# An antibody Fv against a Photorhabdus adhesin

The surface that this binder covers on the Photorhabdus adhesin is a row of strands and their adjoining loops. Small and nonpolar side chains lie among basic residues on the strands, while the loops are rich in glycine and carry several acids.

Target sequence: MDISIESSALTLETDGQLLDNQQGRILSEGATTVTSGQLDNTAGRLQSGGDMTVDTRGHWLANPRNTNPKGGQLLSGGHLTLRTGDINNTGGMIAADGKTTLTSTALNNTQGLDRLNGDTGAWAA

Starting Fv: VH: EVKLLESGGGLVKPGGSLKLSCTASGITFRGFKMSWVRQIPEKRLEWVASIYNEESIRYPDSVAGRFTISRDNVRNILYLQMSSLRSEDTALYYCARGILYSYWGQGTLVTVSS VL: DIVMTQAAFSNPVTLGTSASISCRSTKSLLELGLLDSLYWYLQKPGQSPQLLIYQLSNRASGVPNRFSSSGSGTDFTLRISRVEAEDVGVYYCAQKGLRSTTFGGGTKLEIK

Predicted structure:
């Protein structure tokens, strides 16, 4: 699934259901707000030009690299706020140009190509 | 139709200062990352500044500490304050809108010469 | 950091035939997970640059489908099928990271 939005902020709301962006691309030139159940961004790209907030309502966030050489990418051009359950970032990239705030139950950041920029979240890989 | 219009270029001596402006019209300015990109006389393009807001401002090492990007979201104007100018800063300076650089202005020429 | 390299001139092409423009990075964008950071811009004579391709292979709005882009690792190619006179100009690849942008030196497309 590929979505590109050049002109406005993006809001994604799935009513507590899975947001499936596996191998997909979601691009916003402005701010992005995601409220979902589980968020599967395996080998996907979720990118905002401005601030990004992701709230999985206590459900897991998957941002790993699969067998495809393209890893999961969750990129904010501003601040990044993640409120999630367990985060799998194995081989993935989570980054912000501004401050990163993580509220999550666990973080697996093994073999990641990424770094968390800005203020450090609560977890270490 | 011109959507982004740069101004404020001119001739300046090494060590001098200059402030560039870029006015947006007919396109949305607020909420977009804005950038300055310069084109050196040998046709090389070089990114020199980006701003989303006051907490998201970036410069390459070549201009860090000498250039200051700012924006006025009420008037839809992007600024570049340049100081301690050097001959290698001579270029045509463009503003560009968005993370894709989907819109470019026509450029304003800055010449730094003794 | 990553340097993008282009030859200054393409081989001249006949109108209506295909052209290819190459771009090389000093680090593997595949290994770094940055393939979607590759962009192409066109600067026609006397004009400002314009977006042509974003995120490796996506055409910008209004760009004809005779333009395509591909590549992996360190090697990237913009292909133009059925070259037209309006395609004359300088083509720049760029690597656009989250915080910075680095342009190639540009390749001038010449028509025989």

HC and LC mark the binder's heavy and light chains, each numbered sequentially rather than by an antibody scheme; residues without a chain label are the target's. Every structure and binding outcome here is predicted, and none is measured. Each step is made on, and compared with, the best design so far.

## HC Y52E, HC S56D and LC Y54V

What happens when CDR-H2 takes two acids and a framework tyrosine becomes valine? Predicted binding is greatly reduced, and the complex cannot be modelled reliably. Originally, HC Y52 rests on G50, D51 and G78, HC S56 hydrogen-bonds to D97, and LC Y54 meets S4 and L27. Acids near D51 and D97 probably invite repulsion, though the three replacements share the result.

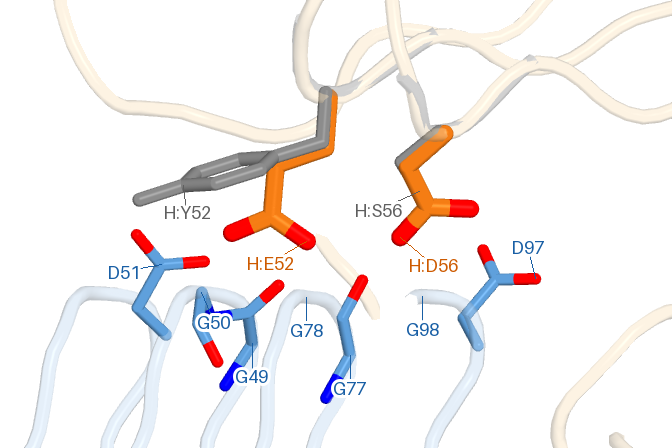
HC Y52E and HC S56D laid onto the earlier pose near D51, G78 and D97, with old side chains gray, new ones orange and target residues blue. Only one of the repeated predictions is pictured each time, with dashes for its possible hydrogen bonds; the text follows the consensus of the predictions, so the two can differ.

## HC F32M, LC D36Y and LC R99D

How do these replacements across three loops fare? The set is strongly disfavored by the calculation, leaving no dependable pose. It removes the HC F32 ring from E6, S7 and E29, and the charges that pair LC D36 with K70 and LC R99 with D97. Facing D97 with another acid is a plausible cause, but is not tested alone.

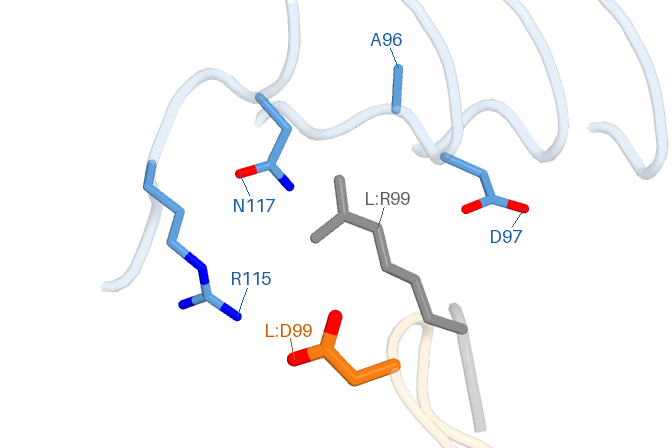
LC R99D laid onto the earlier pose beside A96, D97 and N117.

## HC R97N

Does it matter if this CDR-H3 arginine becomes asparagine? Predicted binding is essentially unchanged. The arginine only grazes E6, and asparagine makes no lasting contact, while HC F32 slips off E6 and S7. A charge so loosely engaged seems to contribute little. The starting design stays.

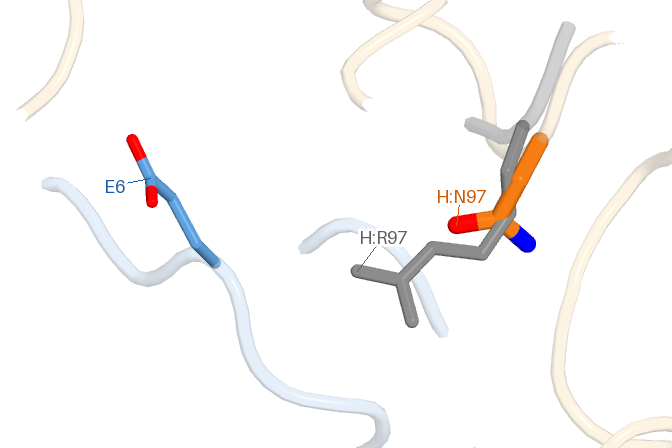
HC R97N near E6.

## HC F32H, HC G98Y and LC N58W

What comes of three new aromatic side chains? Together they are computed to be unfavorable. HC H32 keeps E29 but loses E6 and S7, HC Y98 finds no steady partner, and LC W58 trades a hydrogen bond to R25 for contact with D2 and R25. CDR-H3 gains a salt bridge from HC R97 to E29 but loses the HC I99 backbone bond there, perhaps because tyrosine disturbs a loop shaped by glycine.

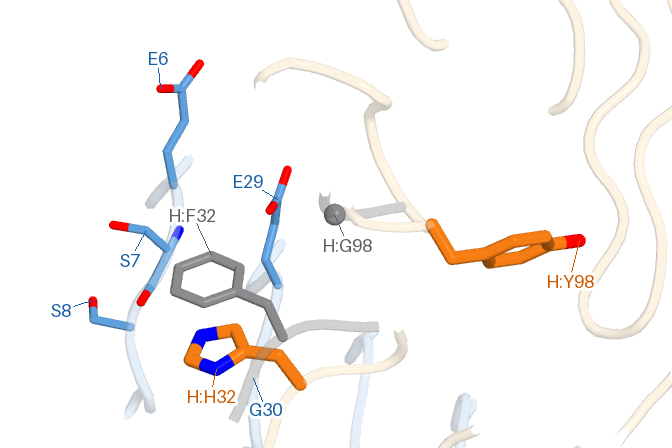
HC F32H and HC G98Y near E6, S7 and E29.

## HC I99K

Can lysine stand in for isoleucine in CDR-H3? This lone replacement sharply reduces predicted binding, and no trustworthy pose emerges. Isoleucine lies against Q47 and G49 while its backbone bonds to E29. Despite that nearby acid, the spot appears to need nonpolar bulk, and burying a charge there would be costly.

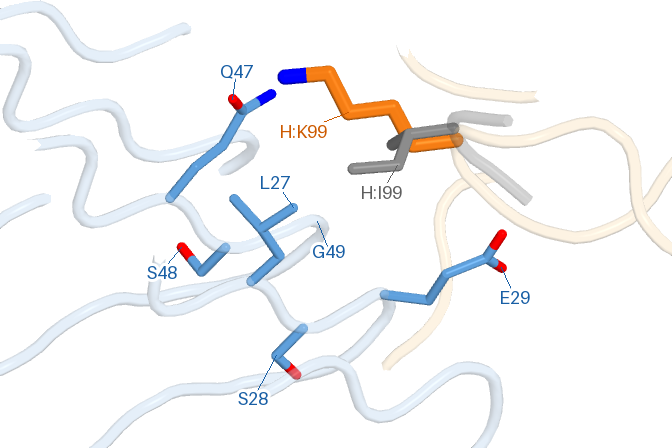
HC I99K among E29, Q47 and G49.

## HC Y52G, HC G98N and LC R99T

And if two large side chains shrink while a glycine grows? The combination is computed to be highly unfavorable, with the binder's placement uncertain. Glycine cannot supply the HC Y52 ring over G50 and D51, threonine cannot form the LC R99 salt bridge to D97, and asparagine may crowd CDR-H3 near E29. Any of these could be responsible.

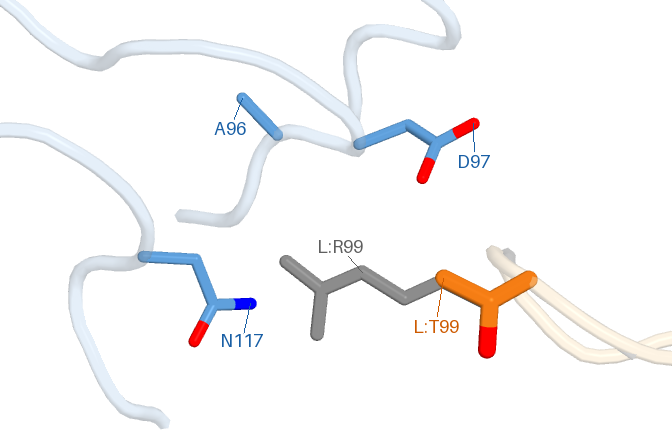
LC R99T laid onto the earlier pose near A96, D97 and N117.

## HC F32K

How does lysine do in CDR-H1? The calculation is about indifferent to it. Lysine leaves E6, keeps S7 and E29, and hydrogen-bonds to the S7 backbone. The light chain gains contacts with R65, K70 and M93, while HC S56 loses its bond to D97. Gains and losses may cancel, and the replacement is not kept.

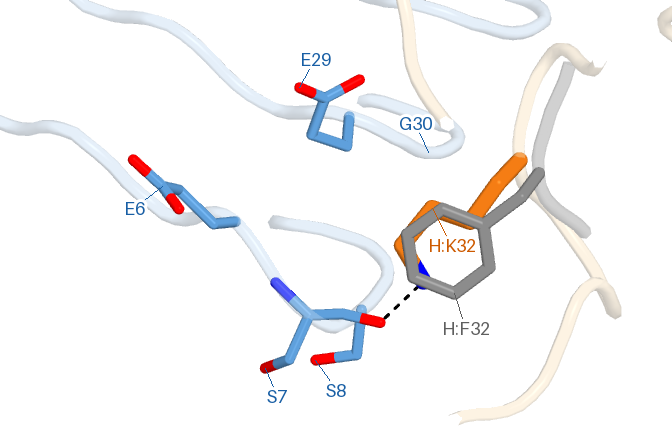
HC F32K beside E6, S7 and E29.

## LC D36P

What does proline do in CDR-L1? Predicted binding is reduced. Aspartate touches R45 and forms a salt bridge with K70, whereas proline holds neither. LC L30 also leaves P69, and LC Q55 loses its bond to R25. Both the missing charge and a stiffer backbone may contribute.

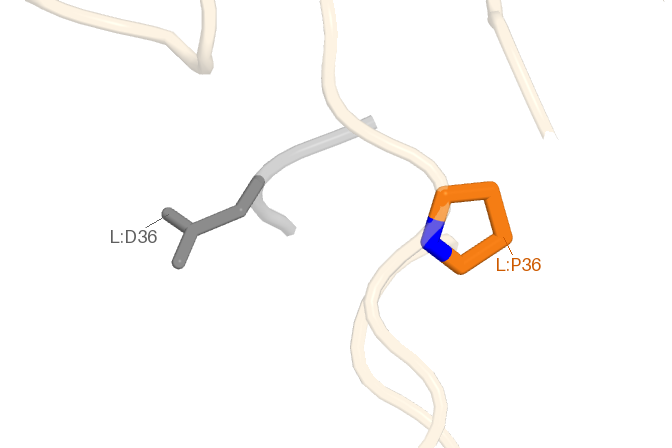
LC D36P, with the old binder laid onto the new pose and no target residue close enough to draw.

## HC F32Y

Does adding a hydroxyl to the CDR-H1 phenylalanine make a difference? It is favored by the calculation, and is carried forward. Tyrosine loosens the contact with E6 but stays against S7 and E29 and hydrogen-bonds to the S8 backbone. Lysine also reaches this loop's backbone without a net gain, so the advantage may lie in making such a bond while retaining the ring.

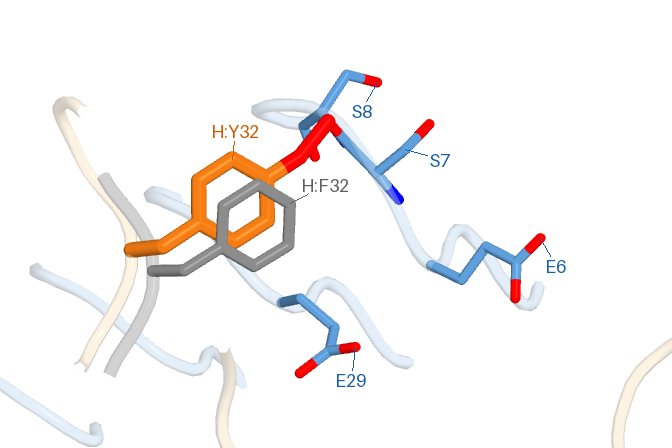
HC F32Y near E6, S7, S8 and E29.

## HC L100F, LC D36M and LC Y54D

What follows when these three positions change at once? Predicted binding falls. HC F100 still touches E29 but loses leucine's contact with L27 and its backbone bond to E29. LC M36 reaches R45 and K70 without aspartate's salt bridges to them, and LC D54 gives up S4 and L27. Uncovering L27 and removing the charge pairing are both likely costs.

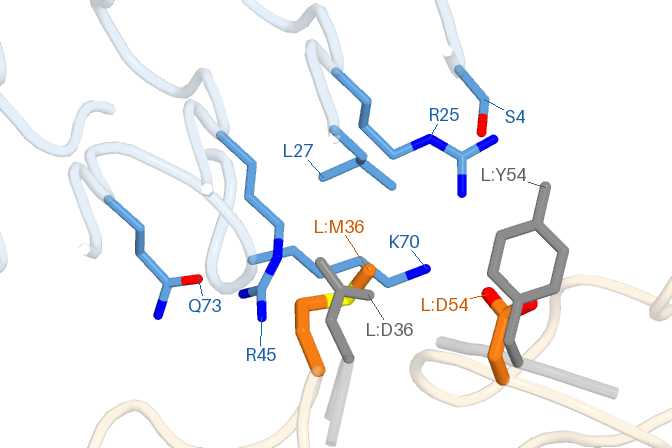
LC D36M and LC Y54D near S4, L27, R45 and K70.

## LC L98S

Is a small polar residue enough at this CDR-L3 position? Serine is computed to be unfavorable. Leucine covers A95, A96, D97 and A122; serine keeps D97 and hydrogen-bonds to W123 but leaves the alanines. LC R99 also sits less closely against D97. The new bond apparently cannot repay the lost nonpolar contact.

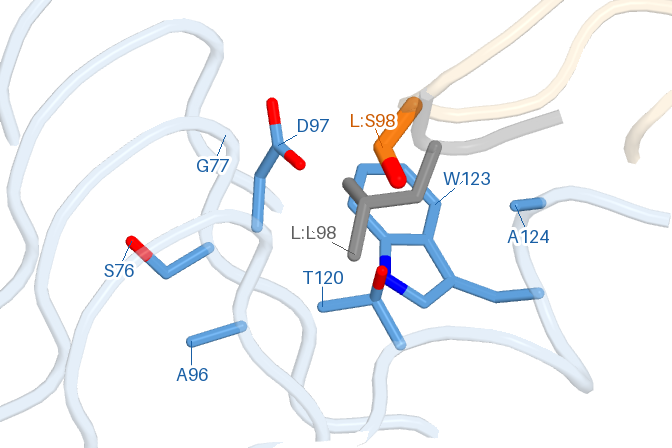
LC L98S near A96, D97 and W123.

## LC D36E

What if the CDR-L1 acid grows by one carbon? Predicted binding is improved, and glutamate joins HC Y32 in the best design so far. It forms the same salt bridges to R45 and K70, while HC S102 loses a bond to E29. These contacts do not explain the gain, though longer reach might ease the charge pairing.

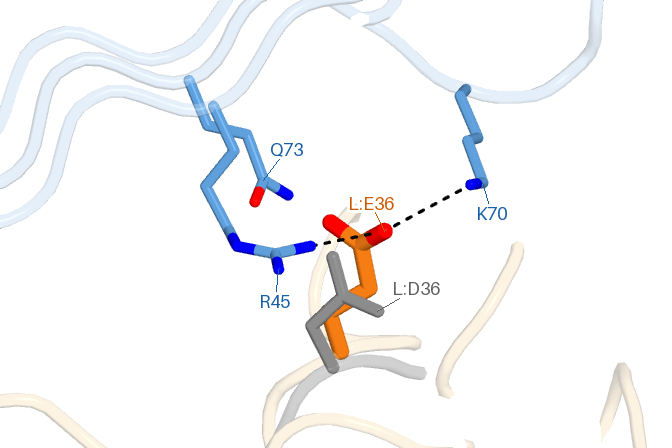
LC D36E beside R45, K70 and Q73.

## HC Y32D, HC I99L and LC G97N

How does the design respond to changes in CDR-H1, CDR-H3 and CDR-L3 together? The calculation disfavors them heavily and yields no credible pose. Aspartate removes the ring and puts an acid near E6 and E29. Leucine alters the shape presented to Q47 and G49, and asparagine replaces a glycine whose backbone bonds to D119. Repulsion is plausible, but the individual effects are unresolved.

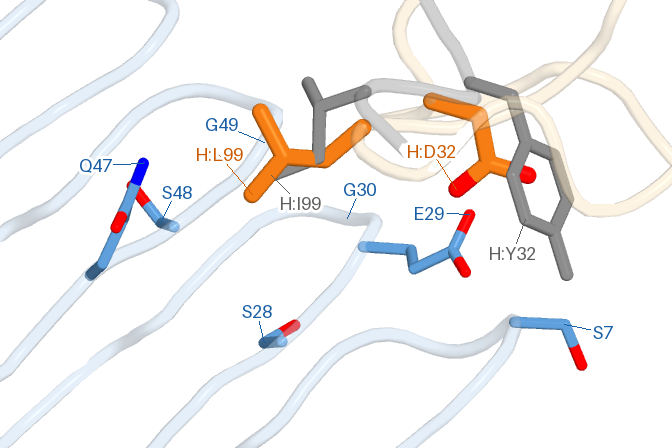
HC I99L and HC Y32D near S7, E29, Q47 and G49.

## HC K33R, HC S56Q and LC N58L

What about these replacements in CDR-H1, CDR-H2 and CDR-L2? The trio is computed to be favorable, and all three are kept. HC R33 preserves lysine's links to D97 and the G77 backbone. HC Q56 exchanges a hydrogen bond to D97 for broader contact with G78, D97 and G98, and LC L58 settles against R25, which asparagine by now only brushes. Backbone bonds form from HC L100 to E29 and LC Q55 to R25, although LC E36 loses its R45 salt bridge. A closer fit may explain the gain, but no single replacement can be credited.

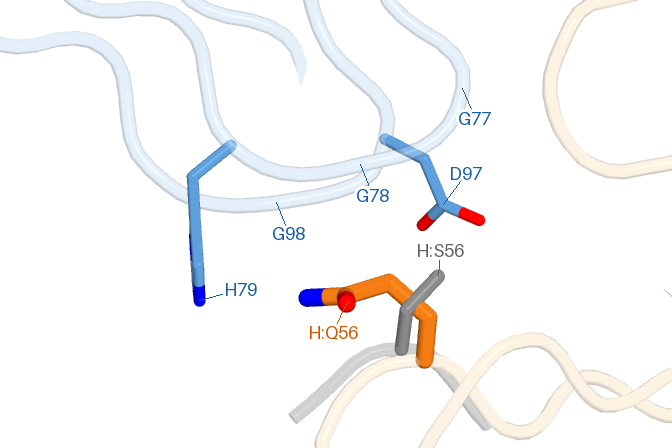
HC S56Q near G78, D97 and G98.

## HC I99T

Can threonine, branched like isoleucine, take its place? It is disfavored by the calculation. Threonine keeps G49 and the backbone bond to E29, and adds a side-chain bond to that acid. However, it loses Q47, and HC L100 no longer rests against E29. As with lysine, polarity seems a poor substitute for nonpolar bulk here.

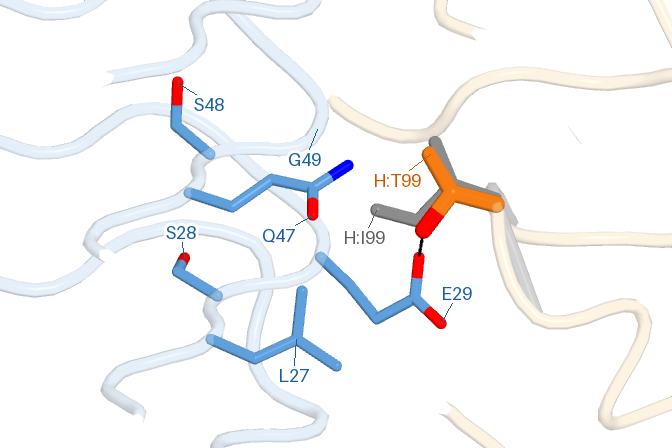
HC I99T among E29, Q47 and G49.

## LC L34T

Does threonine matter at this CDR-L1 position? Predicted binding stays about level. Leucine has no persistent target contact, and threonine only skims Q73 and M93, suggesting a peripheral position. Leucine is retained.

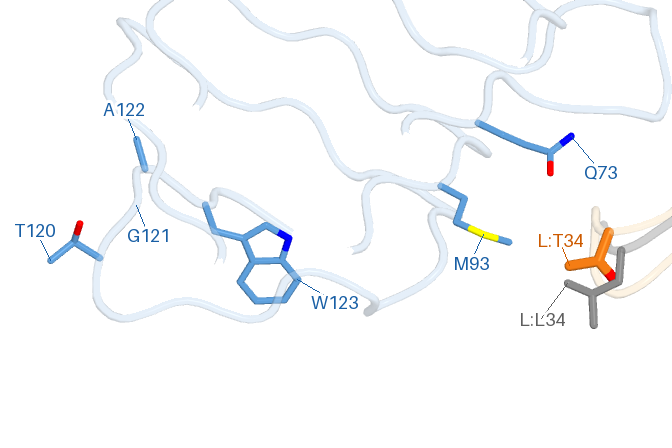
LC L34T near Q73 and M93.

## What this target wants from a binder

The best design overall carries HC F32Y, HC K33R, HC S56Q, LC D36E and LC N58L. Its predicted binding is greatly improved over the start, with a confidently modelled interface.

Final Fv: VH: EVKLLESGGGLVKPGGSLKLSCTASGITFRGYRMSWVRQIPEKRLEWVASIYNEEQIRYPDSVAGRFTISRDNVRNILYLQMSSLRSEDTALYYCARGILYSYWGQGTLVTVSS VL: DIVMTQAAFSNPVTLGTSASISCRSTKSLLELGLLESLYWYLQKPGQSPQLLIYQLSLRASGVPNRFSSSGSGTDFTLRISRVEAEDVGVYYCAQKGLRSTTFGGGTKLEIK

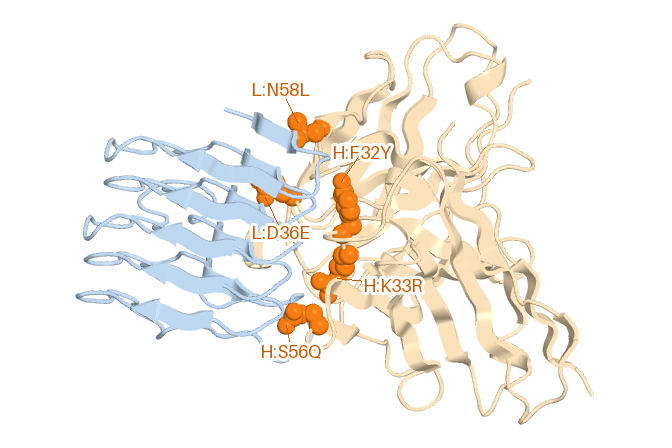
The whole final complex, with the target pale blue, the binder pale orange and side chains that differ from the start as orange spheres.

The clearest evidence comes from single replacements. The predictions favor tyrosine at HC 32 against the loop from E6 to S8, isoleucine at HC 99 over Q47 and G49, leucine at LC 98 over A95 and A96, and glutamate at LC 36 beside R45 and K70.

With support only from combined replacements and modelled contacts, they also favor surrounding D97 with arginines at HC 33, HC 58 and LC 99 and glutamine at HC 56. The same holds for HC Y52 over G50 and D51, HC L100 and LC Y54 over L27, and LC L58 against R25.

The predictions disfavor lysine or threonine at HC 99, serine at LC 98 and proline at LC 36. Acids facing E29, D51 or D97 appear only in combinations computed to be unfavorable, and are probably best avoided. Throughout, an added hydrogen bond seems to help most when the existing nonpolar contact survives.